Engineer: What is the target, and where does the binder sit on it?

Analyst: It is an OsmC family protein from Caldalkalibacillus thermarum, possibly a single domain of it. The binder, a nanobody, sits on a site made of strands, a helix and adjoining loops. Every structure and binding effect discussed here is a prediction, and none is a measurement.

Engineer: The target sequence is: MKETLTYRAKENGFIINLPYGELHVSGDAQYGFRPYQLLVSAVAVCSGGVLRKILHKQRIKIDDIALSAEVTRREEGAQEIEKIHIHFKITGKNLSEQKIEKALALTRKHCSMVQSVKDSIEISESYELIDPEEN

The starting nanobody is: EVQLVESGGGLVQPGGSLRLSCAASGRYFLPAVMGWFRQAPGKGRELVASINLFDGKTYYPDSVEGRFTISRDNAKRMVYLQMNSLRAEDTAVYYCAAGSIIYGKTRYKYWGQGTQVTVSS

Computed backbone of the complex, before any changes:
């Protein structure tokens, strides 16, 4: 499938109208979302969404998934992203480590954003299981 | 496929210092916590330091508090144990370990092969 995305320049950045709304992108955070944060967000949220879908399909009930992404950029040159580590905080009662780990492995395999960048960015994952009755 | 490799062990006199290193490799299920354990001959395995890789919070048992320091370098995938004021009772094989936090408890699932630390005159 082929799709064309068209962007308009604006002072200090670019803008596109997408189905959900306007997206403003800029290297200057005052004028839009930073490109590197959008790339990291795409990888992390795709992973979270795929995990949620897999758990639902397997009838594993959860209360929440929270994501944290740690980003390592090269110190010199283009300062390209070298590594993204995604930490999954999964809240739910009586969750099985084995089932969650298997679901995470499937998530990596089926996450289109991870698969799109895996040959240029090192992607890694970790998780913890949280009891919904704890604060 | 997480693999842990320790280095830096050796022979040292009482009062001396050593720095242990642990290199982590693998692309799946990077652990949320890393720790150092030790096992002296005829004794059980004992946690001597742990660190949460995301917030940097550390833990030490009383037996090493103030003498041992765990630290991390996430960019290099390294965890270190600085051991100062070493005593004969610190003699043991030291293991790097990695794990996940499961309902408030750390479950160490990956272990290195160990590095010998000997404190002797």
């Amino acid at each position: 499938m082929k799709e064309t995305l068209t962007y308009r320049a604006k002072e200090n950045g670019f803008i596109i109208n997408l189905p959900y709304g306007e997206l403003h992108v800029s290297g200057d955070a005052q004028y839009g979302f930073r490109p590197y944060q959008l790339l990291v967000s795409a990888v992390a949220v795709c992973s979270g969404g795929v995990l949620r879908k897999i758990l639902h399909k397997q009838r594993i009930k959860i209360d929440d998934i929270a994501l944290s992404a740690e980003v390592t950029r090269r110190e010199e040159g283009a300062q390209e992203i070298e590594k993204i580590h995604i930490h999954f905080k999964i809240t739910g009662k009586n969750l099985s480590e084995q089932k969650i780990e298997k679901a995470l492995a499937l998530t990596r395999k089926h996450c289109s954003m991870v698969q799109s960048v895996k040959d240029s960015i090192e992607i890694s994952e970790s998780y913890e299981l949280i009891d919904p009755e704890e604060n | 496929e997480v693999q842990l490799v320790e280095s830096g062990g050796g022979l040292v006199q009482p009062g001396g210092s050593l720095r242990l290193s642990c290199a982590a490799s693998g692309r799946y299920f990077l652990p949320a916590v890393m720790g150092w354990f030790r096992q002296a001959p005829g004794k059980g395995r004992e946690l001597v330091a742990s660190i949460n890789l995301f917030d940097g919070k550390t833990y030490y048992p009383d037996s090493v508090e103030g003498r041992f320091t765990i630290s991390r370098d996430n960019a290099k995938r390294m965890v270190y144990l600085q051991m100062n004021s070493l005593r004969a009772e610190d003699t043991a094989v030291y293991y790097c370990a990695a794990g996940s936090i499961i309902y408030g408890k750390t479950r160490y699932k990956y272990w290195g092969q160990g590095t010998q630390v000997t404190v002797s005159s």

Numbering runs sequentially along each chain, with no antibody scheme. What does the nanobody replacement Tyr103→Gly, in CDR3, do?

Analyst: It is expected to reduce affinity sharply. Tyr103 hydrogen-bonds to the backbone of target Gly92, Asn94 and Leu95, pairs backbones with Leu129, and rests against Leu129, Ile130 and Asp131. With glycine, no reliable complex emerges. Losing the ring and its hydroxyl probably removes an anchor.

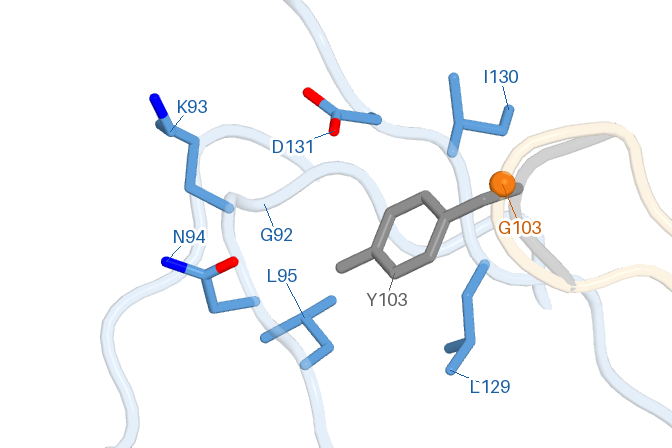
Tyr103→Gly near target Gly92, Asn94, Leu95 and Leu129, with the old side chain gray, the new one orange and target residues blue. Only one of the repeated predictions is pictured each time, with dashes for its possible hydrogen bonds; the text follows the consensus of the predictions, so the two can differ.

Engineer: Back on the starting design, what about Ser100→Arg in CDR3?

Analyst: That is predicted to be damaging. Ser100 lies against target Tyr127, and the arginine variant has no dependable placement. A long, charged side chain may not fit there.

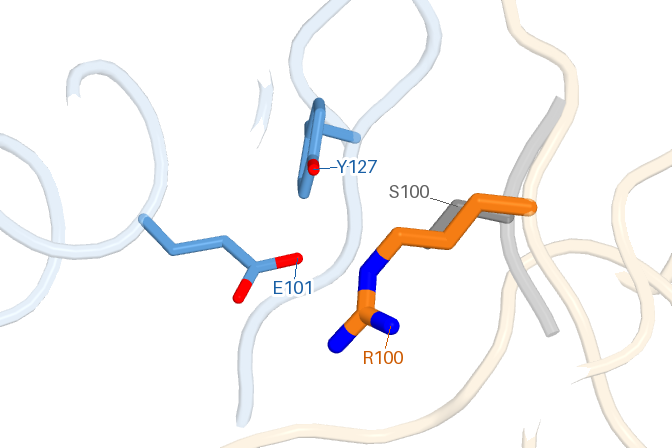
Ser100→Arg with target Glu101 and Tyr127.

Engineer: And Arg27→Ile in CDR1?

Analyst: Predicted affinity is essentially unchanged. Arg27 only grazes target Glu125 and isoleucine makes no lasting contact, so little seems to be at stake. The starting design stays.

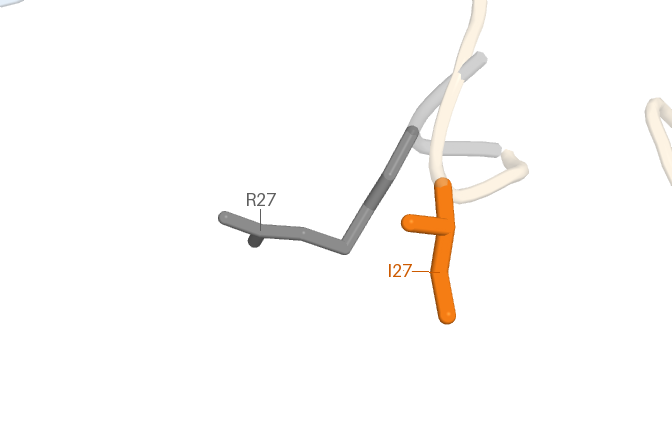
Arg27→Ile, with the old binder laid onto the new pose and no target residue near enough to draw.

Engineer: The next step combines Leu30→Tyr, Phe54→Leu and Ile102→Thr, one in each CDR. How does it fare?

Analyst: The set is expected to reduce affinity. Leu30 sits against target His85 and Ser124, Phe54 against His85 and His87, and Ile102 against Glu97, Tyr127 and Leu129. The variant cannot be placed with confidence. Three nonpolar contacts change together, so no single replacement can be blamed.

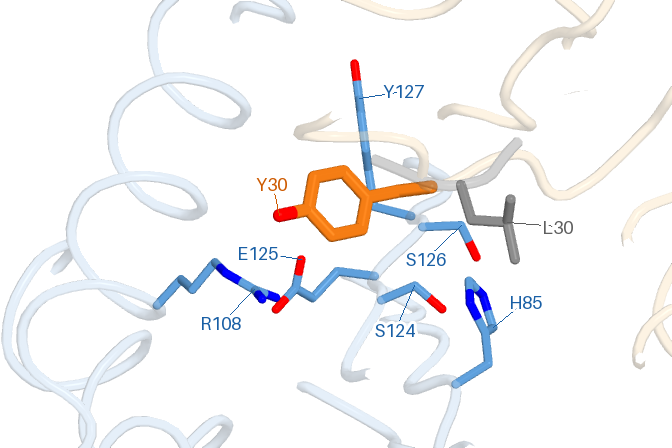
Leu30→Tyr, with the variant laid onto the earlier pose, near target His85, Ser124 and Glu125.

Engineer: What happens with Ser100→Pro?

Analyst: It is expected to enhance affinity, and gives the best design so far. Proline lies against target Tyr127 as serine does. Its compact ring may suit an aromatic neighbor and stiffen CDR3, without needing the room arginine would.

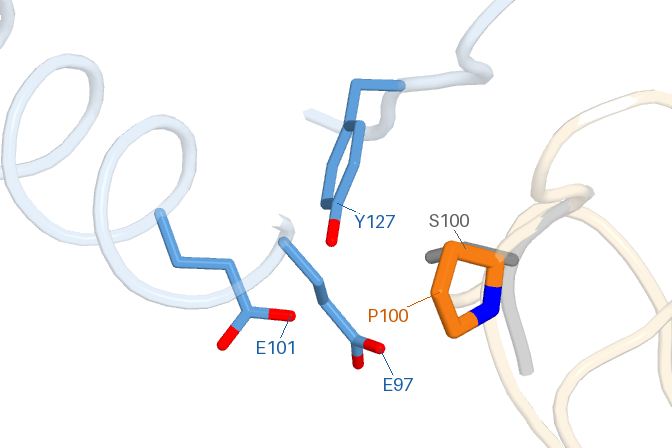
Ser100→Pro with target Glu97, Glu101 and Tyr127.

Engineer: On that design, what about Tyr28→Leu and Phe29→Trp in CDR1, together with Pro100→Ile?

Analyst: Together they are predicted to be severely damaging. Tyr28 meets target Ala105 and Arg108 on the helix, Phe29 meets Glu101 and Leu104, and Pro100 meets Tyr127. Afterward there is no trustworthy pose. Extra bulk or the loss of proline's rigidity could matter, but this step cannot separate the causes.

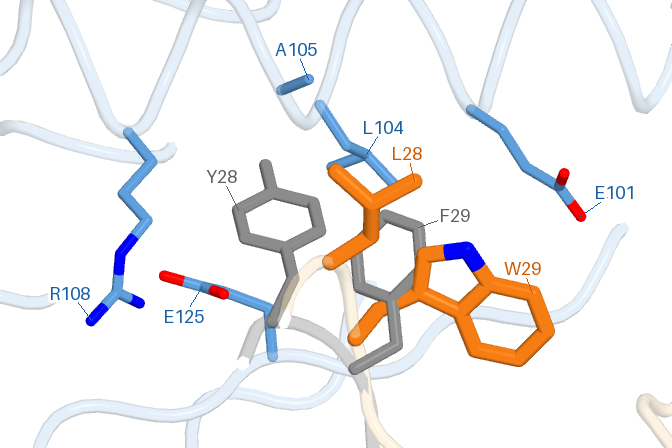
Tyr28→Leu and Phe29→Trp near target Glu101, Leu104, Ala105 and Arg108.

Engineer: And Tyr28→Gly alone?

Analyst: That is predicted to be tolerated, with no gain, so tyrosine stays. The hydrogen bond to target Ala105's backbone and the packing against Ala105 and Arg108 disappear, and glycine just brushes Glu125. Those contacts apparently contribute less than their appearance suggests.

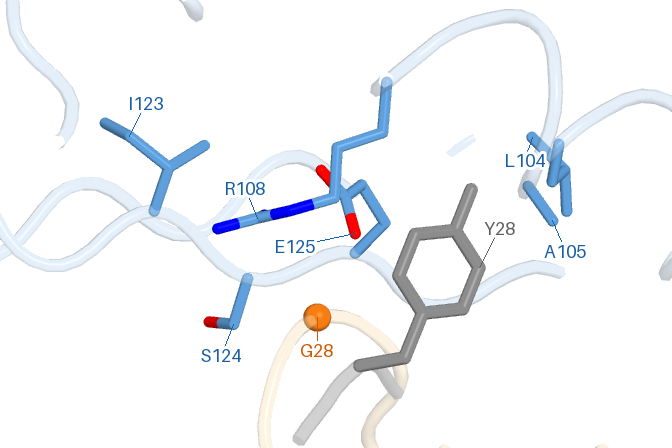
Tyr28→Gly near target Ala105, Arg108 and Glu125.

Engineer: What does Asn52→Lys do in CDR2?

Analyst: The prediction is that it is advantageous, and it joins Pro100 in the best design so far. Neither asparagine nor lysine holds a consistent contact with the target here, and the binder's Tyr28 loses its packing against target Ala105. The contacts do not explain the gain.

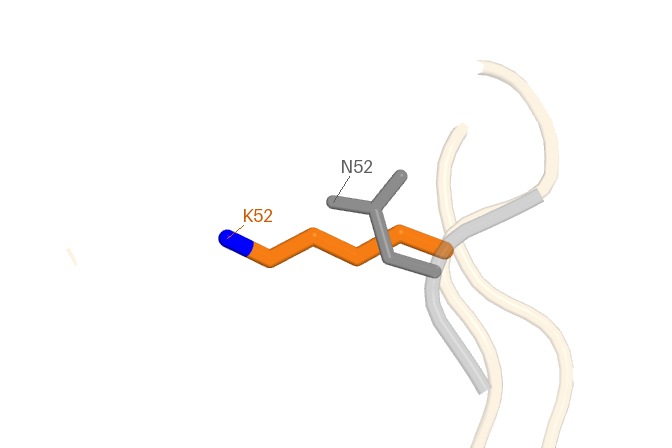
Asn52→Lys, with no target residue close enough to draw.

Engineer: How about Phe29→Asn?

Analyst: It is expected to leave affinity about where it is, and is not kept. In this design Phe29 only skims target Glu101, Glu125 and Ser126, and asparagine skims Arg108 and Glu125. A ring so loosely engaged is presumably cheap to lose.

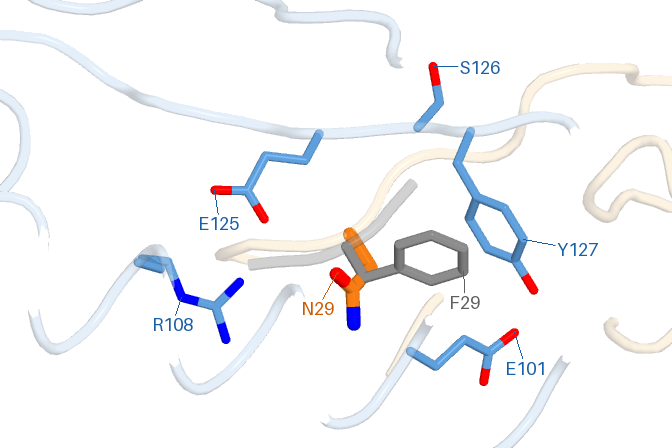
Phe29→Asn near target Glu101, Arg108, Glu125 and Ser126.

Engineer: And its CDR1 neighbor, Leu30→Lys?

Analyst: Lysine there is expected to reduce affinity. It keeps leucine's packing against target His85 and Ser124 and the backbone hydrogen bond with Glu125. The binder's Arg77 even loses an unfavorable closeness to target Lys83. The contacts show no clear cause, though partly burying a charge may be costly.

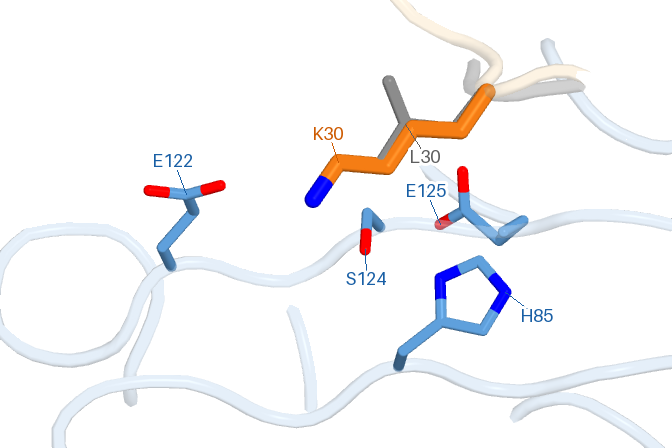
Leu30→Lys with target His85, Glu122, Ser124 and Glu125.

Engineer: What about Lys109→Met in CDR3?

Analyst: This one is predicted to be highly damaging. Lys109 forms salt bridges with Glu97 and Glu101 on the target's helix, whereas methionine hardly reaches Glu101. Methionine is similarly long and flexible but neutral, which points to the positive charge as what this acidic patch needs.

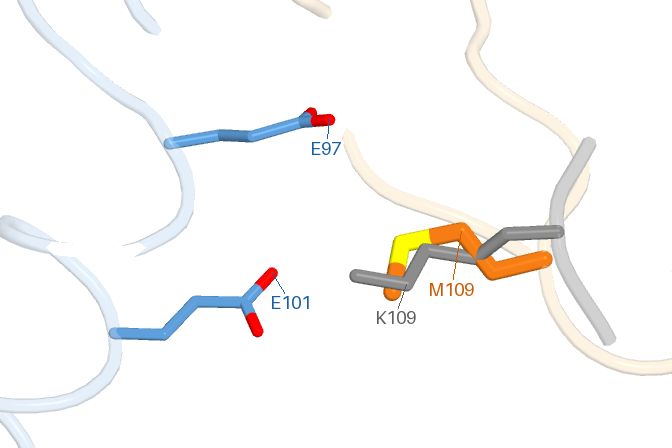
Lys109→Met with target Glu97 and Glu101.

Engineer: Another step makes Pro100→Arg, Ile101→Gln and Tyr103→Phe, all in CDR3. What is the result?

Analyst: The combination is expected to reduce affinity greatly, and yields no convincing complex. Beforehand, Pro100 touches target Tyr127, Ile101 lies against Glu128 and pairs backbones with Leu129, and Tyr103 bonds to the loop from Gly92 to Leu95. Arginine at 100 is already unfavorable alone, and phenylalanine lacks tyrosine's hydroxyl, but each replacement's share is unknown.

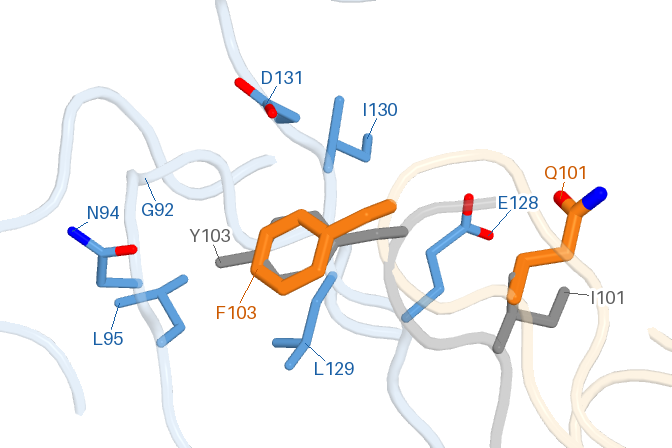
Ile101→Gln and Tyr103→Phe near target Gly92, Asn94, Leu95, Glu128 and Leu129.

Engineer: What does Phe29→Gly do?

Analyst: It is predicted to be tolerated, though without benefit, so phenylalanine remains. Its faint contacts with target Glu101, Glu125 and Ser126 dwindle to a light touch on Glu125. As with asparagine, the ring appears dispensable.

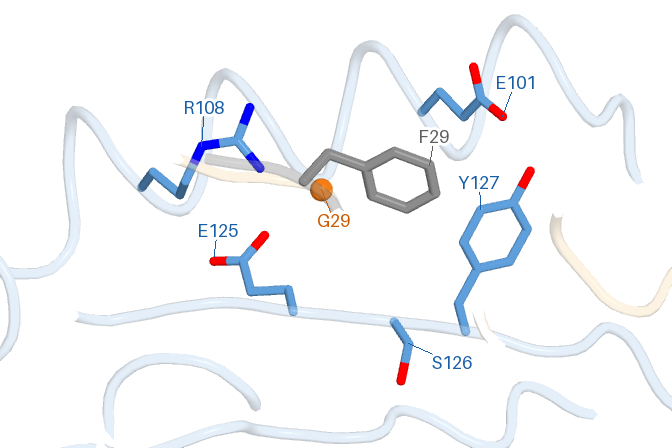
Phe29→Gly near target Glu101, Glu125 and Ser126.

Engineer: And Leu30→Asp?

Analyst: Aspartate is predicted to be damaging. It keeps the contact with target His85 and the backbone bond with Glu125, gains a salt bridge with Lys83, and hydrogen-bonds to Ser124. The binder's Phe29 also settles against Glu125, and its Asn74 bonds with Lys83. Since both charges fare worse than leucine, this spot probably prefers a nonpolar side chain: new polar bonds may not repay the cost of stripping water from a charge.

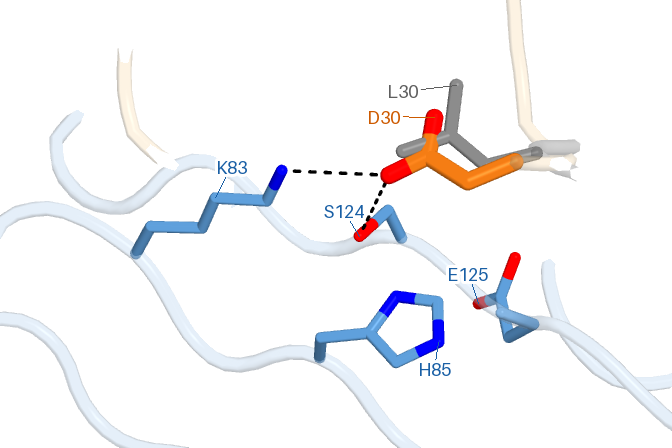
Leu30→Asp with target Lys83, His85, Ser124 and Glu125.

Engineer: What about Arg27→Lys, Phe54→Ser and Ile101→Leu together?

Analyst: The trio is expected to enhance affinity, and all three enter the best design so far. Lys27 grazes target Ile123, where arginine has no stable contact. Ser54 keeps phenylalanine's contact with His87, and Leu101 keeps isoleucine's with Glu128 and Leu129. The binder's Lys52 now forms a salt bridge with target Glu128, although it also comes near the like-charged Lys89. That bridge may help, but no one replacement can be credited.

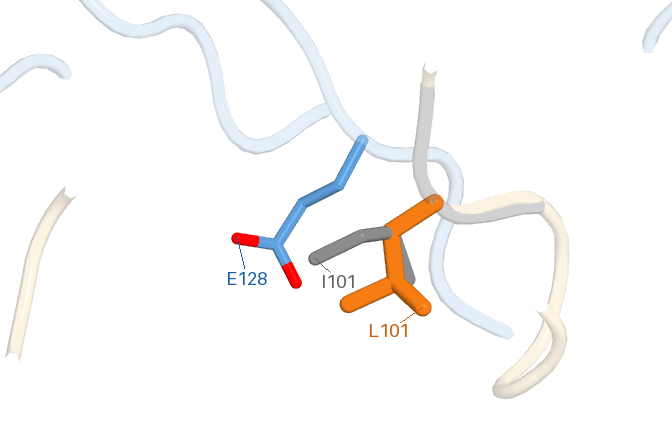
Ile101→Leu with target Glu128.

Engineer: From there, what do Tyr28→Val, Leu30→Met and Lys109→Asp do?

Analyst: A large drop in affinity is expected. Here Tyr28 engages target Arg108 and the backbone of Glu125, Leu30 lies against His85 and Ser124, and Lys109 bridges to Glu97 and Glu101. The variant has no reliable pose. An aspartate facing glutamates is a likely culprit, given the methionine result at 109, but it is not isolated.

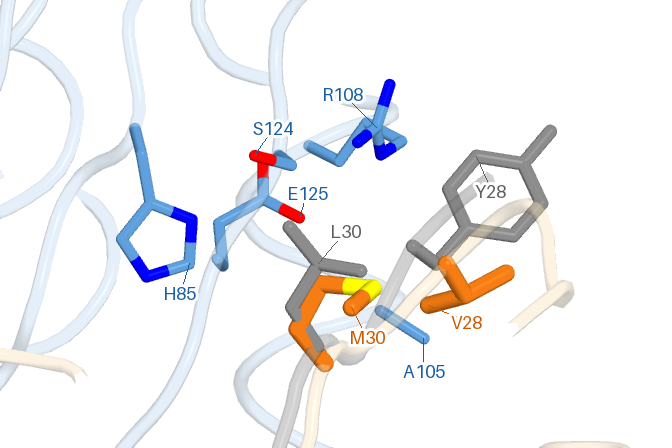
Tyr28→Val and Leu30→Met near target His85, Arg108, Ser124 and Glu125.

Engineer: Which design is best overall?

Analyst: The one carrying Arg27→Lys, Asn52→Lys, Phe54→Ser, Ser100→Pro and Ile101→Leu. It is predicted to be far better than the start, with moderate confidence in the modelled interface. Its sequence is: EVQLVESGGGLVQPGGSLRLSCAASGKYFLPAVMGWFRQAPGKGRELVASIKLSDGKTYYPDSVEGRFTISRDNAKRMVYLQMNSLRAEDTAVYYCAAGPLIYGKTRYKYWGQGTQVTVSS

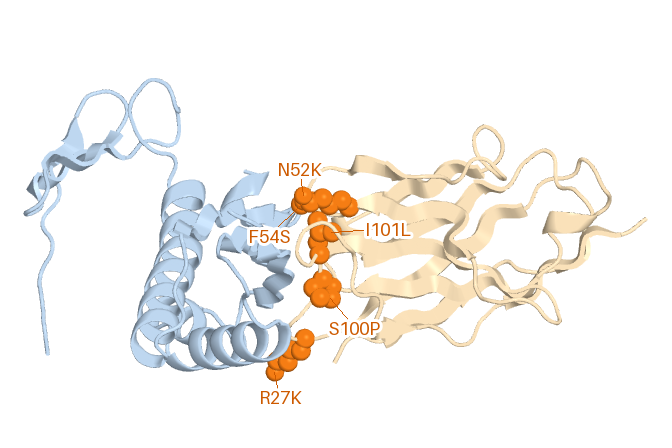
The final complex, with the target pale blue, the binder pale orange and side chains that differ from the start as orange spheres.

Engineer: So what does this target want from a binder?

Analyst: The predictions favor a CDR3 that follows the target strand from Tyr127 onward. That means a compact proline at 100, nonpolar residues at 101 and 102, and tyrosine at 103 reaching the backbone of the Gly92 to Leu95 loop. They also favor a positive charge at 109 facing target Glu97 and Glu101. The binder's Arg107 bridges to Glu97 too, and its framework residues Asn74, Ala75 and Arg77 meet target Glu70, Lys83 and Glu122, though none of these is tested.

Leucine is preferred at 30, against target His85 and Ser124, and lysine at 52, within reach of Glu128. Positions 27, 28 and 29 look permissive when changed singly, and serine can serve at 54. The things to avoid are glycine at 103, arginine at 100, either charge at 30, and losing the positive charge at 109.